# Designing an antibody Fv against a DUF2624 family protein

Our target is a DUF2624 family protein from Bacillales: MNFQMVQQYVKNMPPHQLKALAHSKGFFLTDDEVQKLVHLIQTEHVDFTDQASVVAFINEVEKTTSQAHAMLLHDLYQKYGGLLRP

Our starting Fv, with its heavy (H:) and light (L:) chains each numbered sequentially: VH: QVQLVQSGAEVKKPGSSVKVSCKASGGTFSNYAVSWVRQAPGQGLEWMGGIVPEHDYTNYAQKFQGRVTITADESTSTAYMELSSLRSEDTAVYYCARGPMPSSSSRSNYPNAFDIWGQGTTVTVSS VL: QSALTQPASVSASPGQSITISCTGTSSDVRFIDYVSWYQQHPGKAPKLLIFDDNKRPSGVSHRFSGSKSGNTASLTISGLQAEDEADYYCSSRVLIFWRVFGTGTKVTVL

Predicted complex (target, then binder):
Amino acid sequence: MNFQMVQQYVKNMPPHQLKALAHSKGFFLTDDEVQKLVHLIQTEHVDFTDQASVVAFINEVEKTTSQAHAMLLHDLYQKYGGLLRP
Amino acid sequence: QVQLVQSGAEVKKPGSSVKVSCKASGGTFSNYAVSWVRQAPGQGLEWMGGIVPEHDYTNYAQKFQGRVTITADESTSTAYMELSSLRSEDTAVYYCARGPMPSSSSRSNYPNAFDIWGQGTTVTVSS
Amino acid sequence: QSALTQPASVSASPGQSITISCTGTSSDVRFIDYVSWYQQHPGKAPKLLIFDDNKRPSGVSHRFSGSKSGNTASLTISGLQAEDEADYYCSSRVLIFWRVFGTGTKVTVL
């Protein structure tokens, strides 16, 4: 079990993979929207073991982009976030 | 005028489950989140979780994670809350409430509040 | 353990003004965000009074006003009337539609 490797994969996820994952969840993102999300994921300091840090990040996504993007990220965190924690 | 109409009162034994329904009359849940909030006798309001039916997106309070399941049927405009492994401290009035969740891809100015509440469903858990 | 703390009770005479505080105290609610206030009479469902910190829904009296400063929100009831005797709850958005409620305040009209 290597949660640090999973965290690094998430921080470096290629834009096309994020777009495809979003589409599989019913969120249809433009290339510009995907780039904004990738930028926020890479530049914001998120402690994946601290729920308040994750919540603050998702709220920043909502304010900066849209509620739909925030729902996507939170849904992914709820479903896959266990892989990001010890 | 939209109303949220809930199913009737329930008396349950410890260890059993209860499923409460909440139907929107005169409207739908399109562009809304539906939350479930409970209130034990003489106590305050406690958010349990909710669903955005349009995106099949759910979120549960940590206290109830693993015991609560919230679903919705958009075709009947009905939401459901099922609470399992009931204990005496689950005796409460259970409310459904809705709040606007516009599906805009940009920033939206919508009320971040529960604008309409159901009448409440009393669930009594006793041995 | 509630993330939002309110005074347990507040009382005043008819015609006076009261203010109910609501303060965030947990890591899940680092900042009070999109505060709403609800009035609940005994045996009844809560009713929305204030949303988005300081806005009133249609049909809610101008005697109710909301404000927020830092990590504290306030509900003010001016011109207190007998029918204002009820329980009052603040609520803050944590994330999207995930909300937390305050501990509740019983208002008594003397």

Nothing here comes from an assay: the structures and all effects on binding are a model's predictions.

## The heavy-chain loops and CDR-L3

We begin with H:T58F/H:S105Q/H:Y110N, which leaves predicted binding essentially unchanged. H:Thr58 hydrogen-bonds to target Gln78 through its backbone, so phenylalanine can keep that bond. H:Gln105 only grazes target Thr65 and Ser66, and neither H:Tyr110 nor H:Asn110 finds a lasting partner. Elsewhere, H:Pro102 settles against target Met71. The starting design remains the parent, the one we build on and compare against.

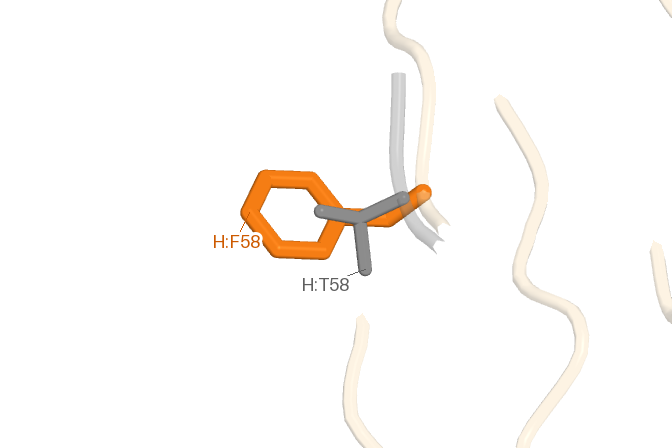
Close-up of H:T58F, with no target residue near enough to draw; in the close-ups, old side chains are gray, new ones orange and target residues blue. The close-ups each come from a single predicted structure, whose polar contacts are dashed; the text follows the consensus of the predictions, so the two can differ.

Next comes H:S104R/L:L95Y, a large predicted loss. In the parent, H:Ser104 has no steady contact, while L:Leu95 rests against Val55, Ile58 and His74 on the target's helices. The variant cannot be placed reliably on the target, so we have no new contacts to read. Tyrosine may be too bulky for leucine's spot in this pose, but we cannot separate its effect from the arginine's.

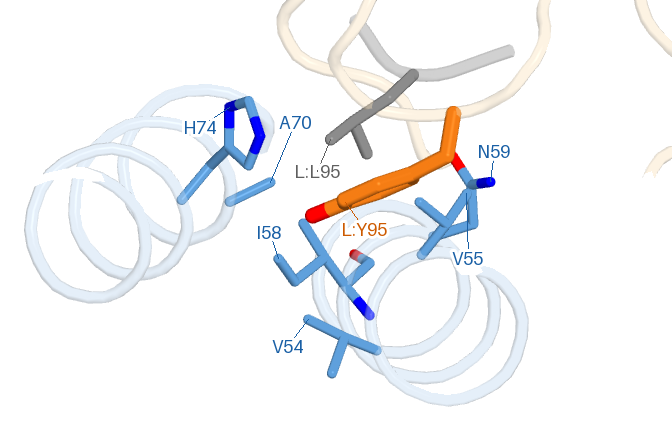
L:L95Y laid onto the parent's pose, among target residues including Val55, Ile58 and His74.

H:V52M/H:T58D/L:R93Y is also far inferior by the score. H:Val52 normally lies against target Met71, and L:Arg93 makes a hydrogen bond to target Asn59 and a salt bridge with Glu62. No trustworthy complex emerges for the variant. Tyrosine cannot supply arginine's positive charge, which is one plausible cause; the longer methionine and the new aspartate are others.

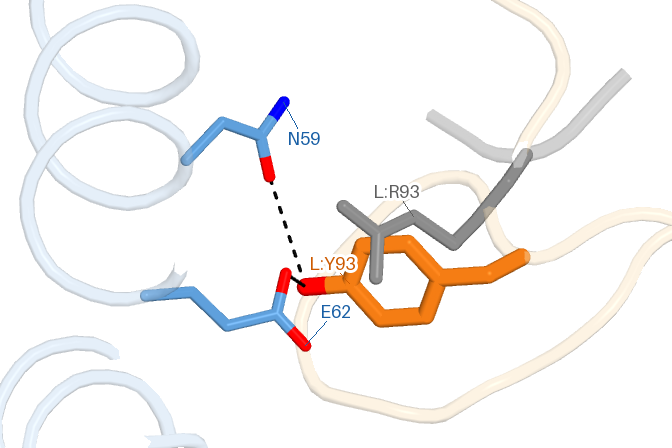
L:R93Y beside target Asn59 and Glu62.

Now take H:Y110N/L:W98E, which is predicted to boost binding and becomes the parent. The substituted residues do little directly: H:Asn110 brushes target Gln67 where tyrosine had no steady contact, and L:Glu98 gives up tryptophan's faint touch on target Gln51.

But the pose shifts. H:His55 gains a hydrogen bond to the backbone of target Lys25, H:Pro102 meets target Met71, and H:Ser103 bonds backbone to backbone with target Ala68. Meanwhile, the light chain loses its hydrogen bonds to target Asn59, and L:Leu95 loosens from target Val55. The gain may come from this tilt toward the heavy chain, though neither substitution is tested alone.

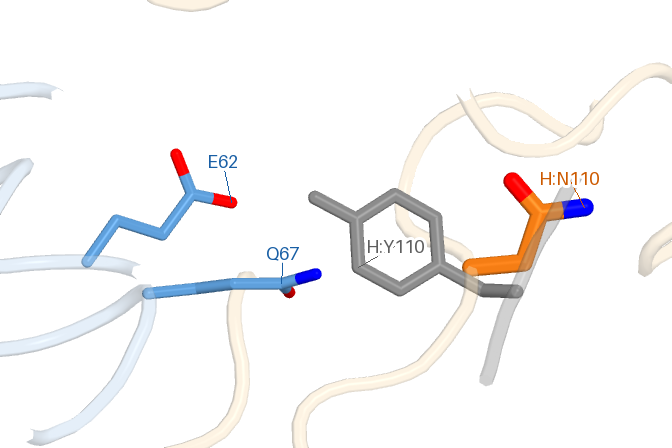
H:Y110N with target Glu62 and Gln67.

## CDR-H3 and the surface around target Ile58

From this parent, H:S108K/H:N109Q/L:I96R is predicted to diminish binding sharply. Beforehand, H:Ser108 skims target Gln67, H:Asn109 bonds to it through the backbone, and L:Ile96 nestles against target Ile58 and His74. Afterward, the placement is uncertain. A likely liability is the arginine, since putting a charge into a packed, largely nonpolar contact is usually costly.

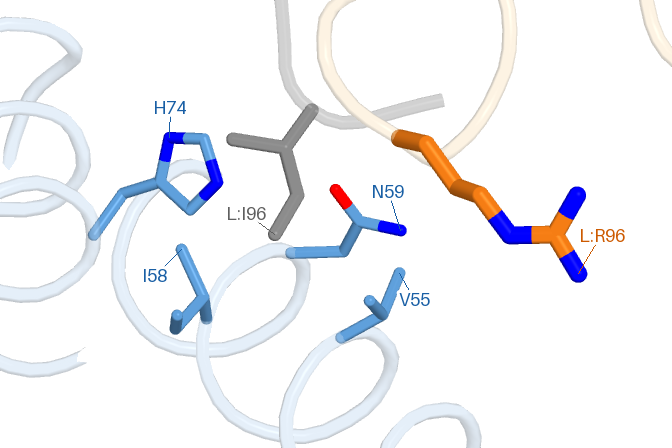
L:I96R laid onto the parent's pose, near target Val55, Ile58, Asn59 and His74.

We return to H:S104R/L:L95Y, and this time it is a predicted gain, so both substitutions go forward. H:Ser104 only grazed the target. H:Arg104 lies against target Phe27 and Ala68, hydrogen-bonds to the backbone of Phe28 and forms a salt bridge with Glu33. Arginine suits such a site, offering a long stem for packing and a charged tip that donates hydrogen bonds. L:Tyr95 firms up leucine's faint contact with target Val55, while H:Pro102 adds packing against target Ala68 and H:Ser103 a backbone bond to target Ser66.

Notice that this very pair was a large predicted loss in the starting design. Presumably the intervening shift in pose makes room for it.

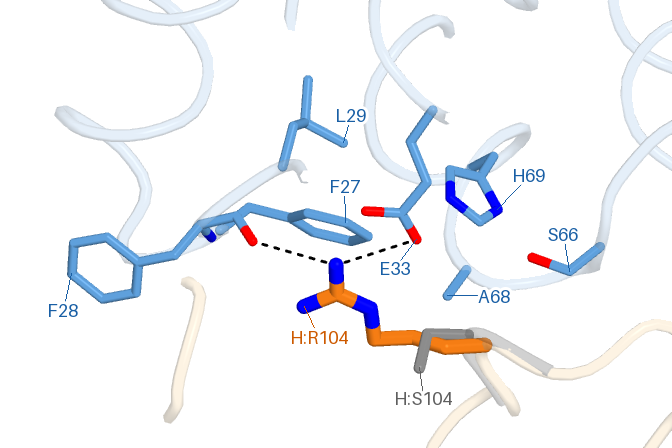
H:S104R among target residues including Phe27, Phe28, Glu33 and Ala68.

## Target Met71, His74 and the neighbouring light-chain contacts

With H:Y57R/H:R104K, we see a large predicted loss. The parent's H:Tyr57 lies across target Met71, His74 and Asp75 and hydrogen-bonds to His74. The variant has no dependable pose, so we reason from chemistry. H:Arg57 lacks the aromatic ring, and H:Lys104 keeps its charge but may be unable to bridge target Glu33 and the Phe28 backbone as arginine does.

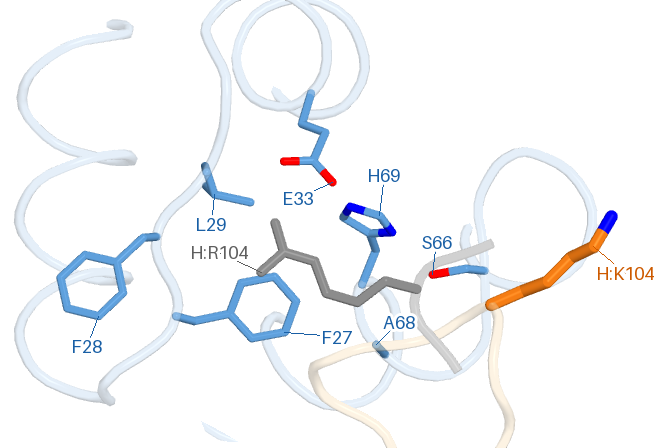
H:R104K laid onto the parent's pose, near target residues including Phe27, Phe28 and Glu33.

By the score, H:Y57F/L:Y34E/L:Y95L is far inferior. H:Phe57 lacks the hydroxyl that bonds to target His74, L:Glu34 replaces a tyrosine bonded to target Gln67, and L:Leu95 undoes the recent change beside target Val55. Without a credible complex, all three remain suspects.

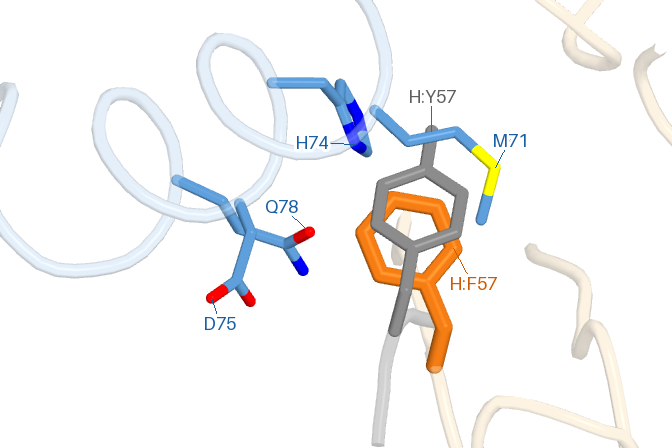
H:Y57F with target Met71, His74, Asp75 and Gln78.

L:Y34R/L:Y95D comes out about level by the score, and we keep the parent. L:Arg34 loses the bond to target Gln67, L:Asp95 hardly reaches target Val55, and L:Ile96 slips off that valine too. So these contacts appear dispensable. That points toward H:Y57F in the previous variant, although the different light-chain replacements there could also have mattered.

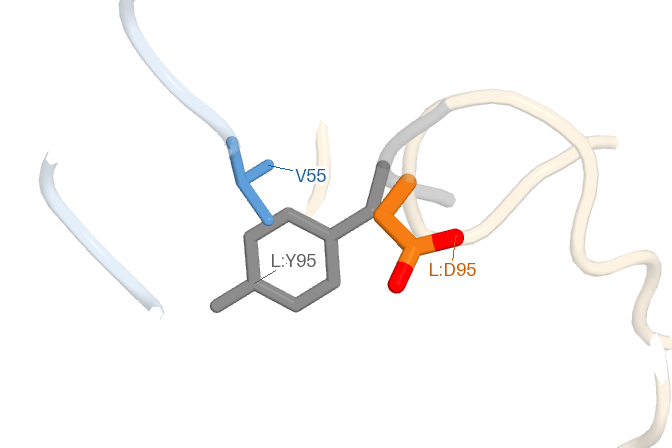
L:Y95D next to target Val55.

H:Y57R/L:I96Q/L:F97R is predicted to diminish binding greatly. In the parent, L:Ile96 covers target Val55, Ile58 and His74, while L:Phe97 covers target Gln67, Ala70 and Met71. Together with H:Tyr57, they present a broad, mostly nonpolar surface to the helices. The variant finds no convincing pose, plausibly because polar and charged groups are poor substitutes for that surface.

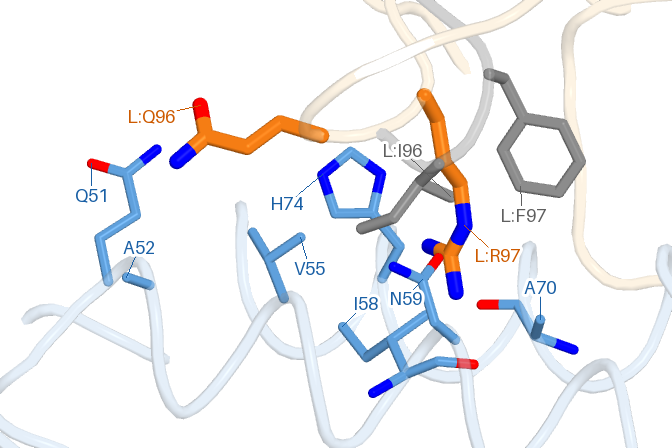
L:I96Q/L:F97R laid onto the parent's pose, near target residues including Val55, Ile58, Ala70 and His74.

## CDR-H3 along target Ser66 to Ala68

Consider H:N31G/H:S108V/L:I96V, which is superior by the score and becomes the parent. Neither H:Asn31 nor H:Gly31 steadily touches the target, and H:Val108 gives up serine's contact with target Gln67. L:Val96, smaller but still branched and nonpolar, keeps isoleucine's partners.

Around target Gln67, the contacts reorganize: H:Ser103 gains backbone hydrogen bonds to it, and H:Asn109 packs against it as L:Phe97 withdraws. H:His55 also loses its bond to target Lys25. A better-seated CDR-H3 may explain the gain, but we cannot credit any one substitution.

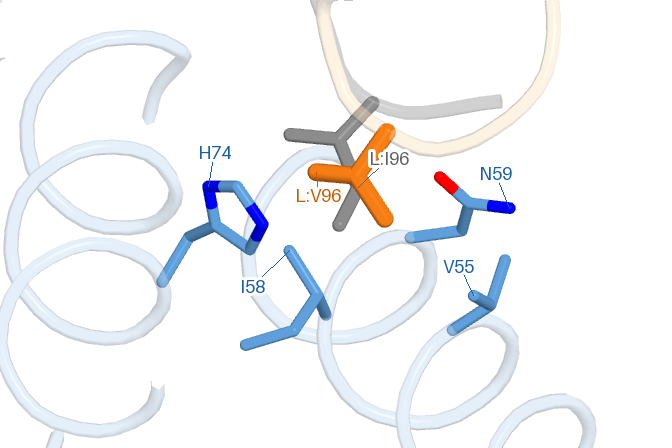
L:I96V with target Val55, Ile58, Asn59 and His74.

H:V52N/H:S103V/L:R93L brings a large predicted loss. It puts a polar residue where H:Val52 meets target Met71 and removes the salt bridge from L:Arg93 to target Glu62. H:Ser103 bonds to target Ser66, Gln67 and Ala68 through its backbone, which valine could do in principle, but a branched side chain might distort that close fit. The modelled complex is too uncertain to tell us.

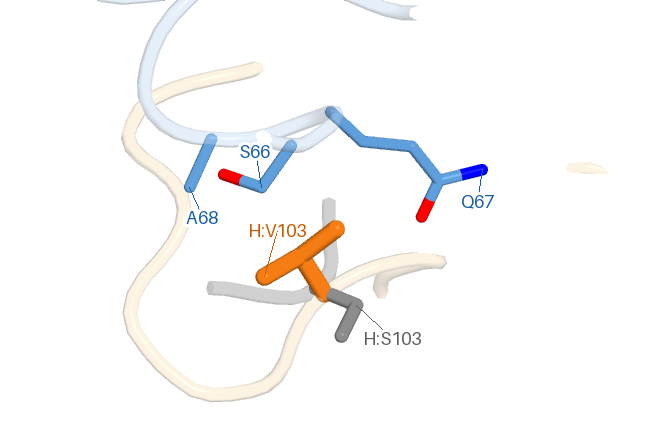
H:S103V laid onto the parent's pose, beside target Ser66, Gln67 and Ala68.

For H:S105M/H:N112Q, the predicted loss is again large. H:Met105 loses serine's slight touch on target Thr65 and Ser66, and H:Gln112 newly grazes target Gln67, which hardly explains so big a drop. Their neighbours tell us more: H:Pro102 and H:Arg104 both come off target Ala68, and H:Ser103 loses its bond to target Ser66. Residues with little contact of their own may therefore help shape the loop.

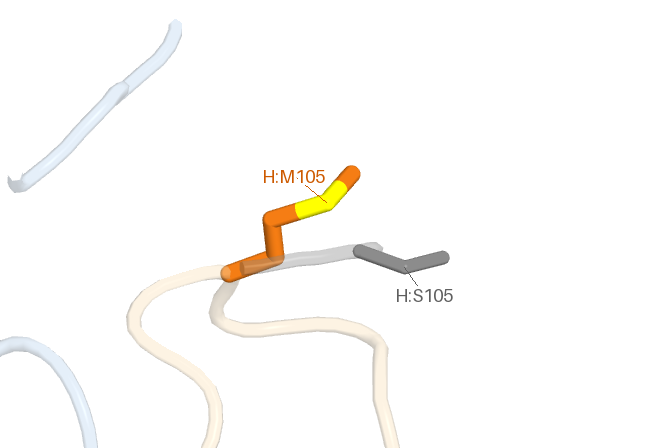
H:S105M, with the parent laid onto the variant's pose and no target residue near enough to draw.

H:Y57F/H:R104S/L:Y95S is predicted to diminish binding steeply. Each substitution removes something: the hydroxyl bonded to target His74, the arginine spanning target Phe27, Phe28, Glu33 and Ala68, and the ring against target Val55. No reliable pose remains. Since L:Asp95 was tolerated earlier, the heavy-chain substitutions seem the likelier causes.

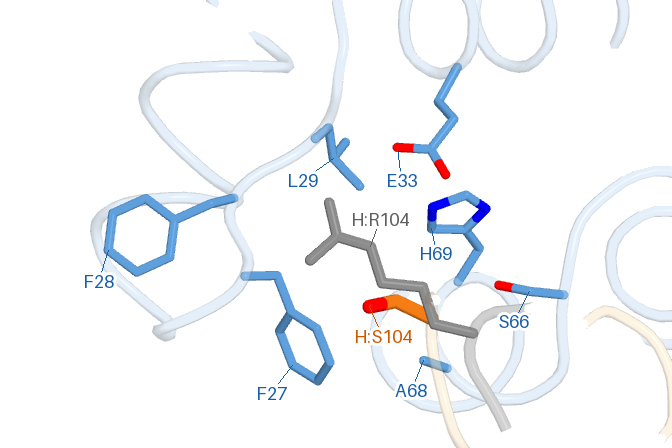
H:R104S among target residues including Phe27, Phe28, Glu33 and Ala68.

## CDR-L3 against the target's helices

We move to L:Y95W/L:F97W, far inferior to the parent by the score. Where tyrosine met only target Val55, L:Trp95 also reaches Gln51, Val54, Ile58, His74 and Tyr77. But L:Trp97 keeps only target Met71, losing Ala70 and His74, and the pose shifts. Despite new heavy-chain contacts with target Lys25, Glu33 and His74, H:Val52 and H:His55 both leave target Met71, and H:His55 leaves target Phe27. The larger rings seem to buy local contact at the expense of the overall fit.

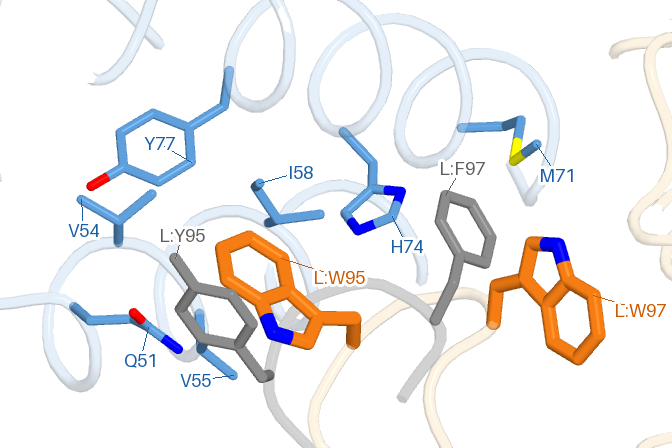
L:Y95W/L:F97W, with the parent laid onto the variant's pose, near target residues including Val55, Met71, His74 and Tyr77.

L:R93Y/L:F97K gives a large predicted loss. It removes the charge paired with target Glu62 and puts lysine where L:Phe97 lies against target Ala70, Met71 and His74. The variant cannot be positioned with confidence. The loop's net charge is unchanged, which suggests that the placement of charge and nonpolar surface is what counts.

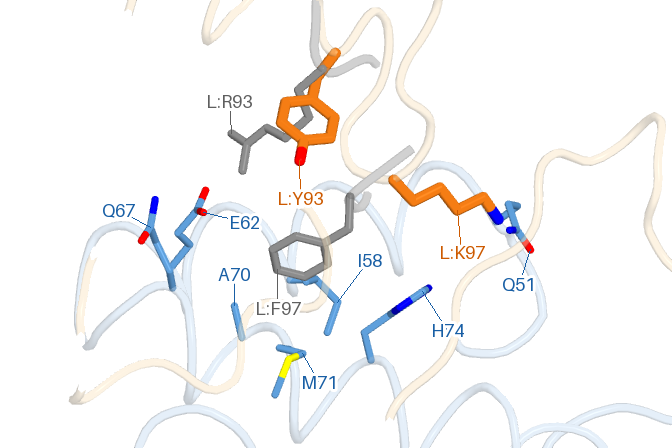
L:R93Y/L:F97K laid onto the parent's pose, near target residues including Glu62, Ala70, Met71 and His74.

## The whole interface

Our best design carries H:N31G/H:S104R/H:S108V/H:Y110N and L:L95Y/L:I96V/L:W98E. It is far superior to the start by the score, and its interface is predicted with confidence.

Its sequence is: VH: QVQLVQSGAEVKKPGSSVKVSCKASGGTFSGYAVSWVRQAPGQGLEWMGGIVPEHDYTNYAQKFQGRVTITADESTSTAYMELSSLRSEDTAVYYCARGPMPSRSSRVNNPNAFDIWGQGTTVTVSS VL: QSALTQPASVSASPGQSITISCTGTSSDVRFIDYVSWYQQHPGKAPKLLIFDDNKRPSGVSHRFSGSKSGNTASLTISGLQAEDEADYYCSSRVYVFERVFGTGTKVTVL

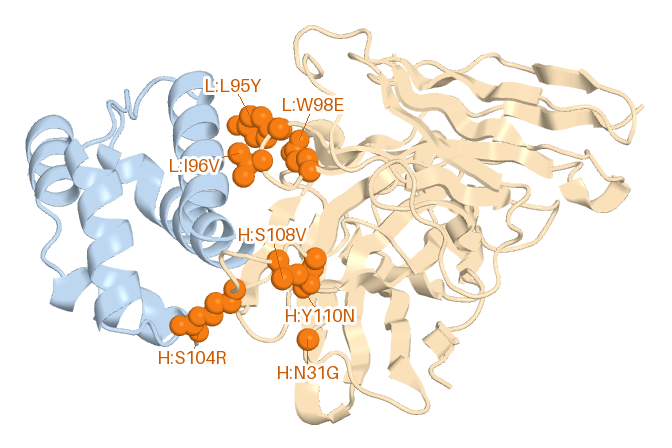
The final complex, with the target pale blue, the binder pale orange and side chains that differ from the start as orange spheres.

So what does this target want? The predictions favor nonpolar and aromatic cover around target Met71 and His74, supplied by H:Val52, H:His55, H:Tyr57 and L:Phe97. The tyrosine's hydroxyl looks worth keeping. Beside them, a branched aliphatic residue, L:Val96 or L:Ile96, suits target Val55 and Ile58.

They also favor arginines facing the target's glutamates: H:Arg104 at Glu33, once the pose accommodates it, and L:Arg93 at Glu62. In CDR-H3, they favor compact residues, H:Pro102 and H:Ser103, that let the backbone lie along target Ser66 to Ala68, with H:Asn109 and H:Asn110 supporting at target Gln67. L:Tyr34 and L:Tyr95 appear more negotiable.

They disfavor charges in place of H:Tyr57, L:Val96 or L:Phe97, the pair of tryptophans in CDR-L3, and substitutions that draw CDR-H3 away from target Ala68. Because every variant combines substitutions, these preferences remain inferences, and each may depend on the parent in which it is tried.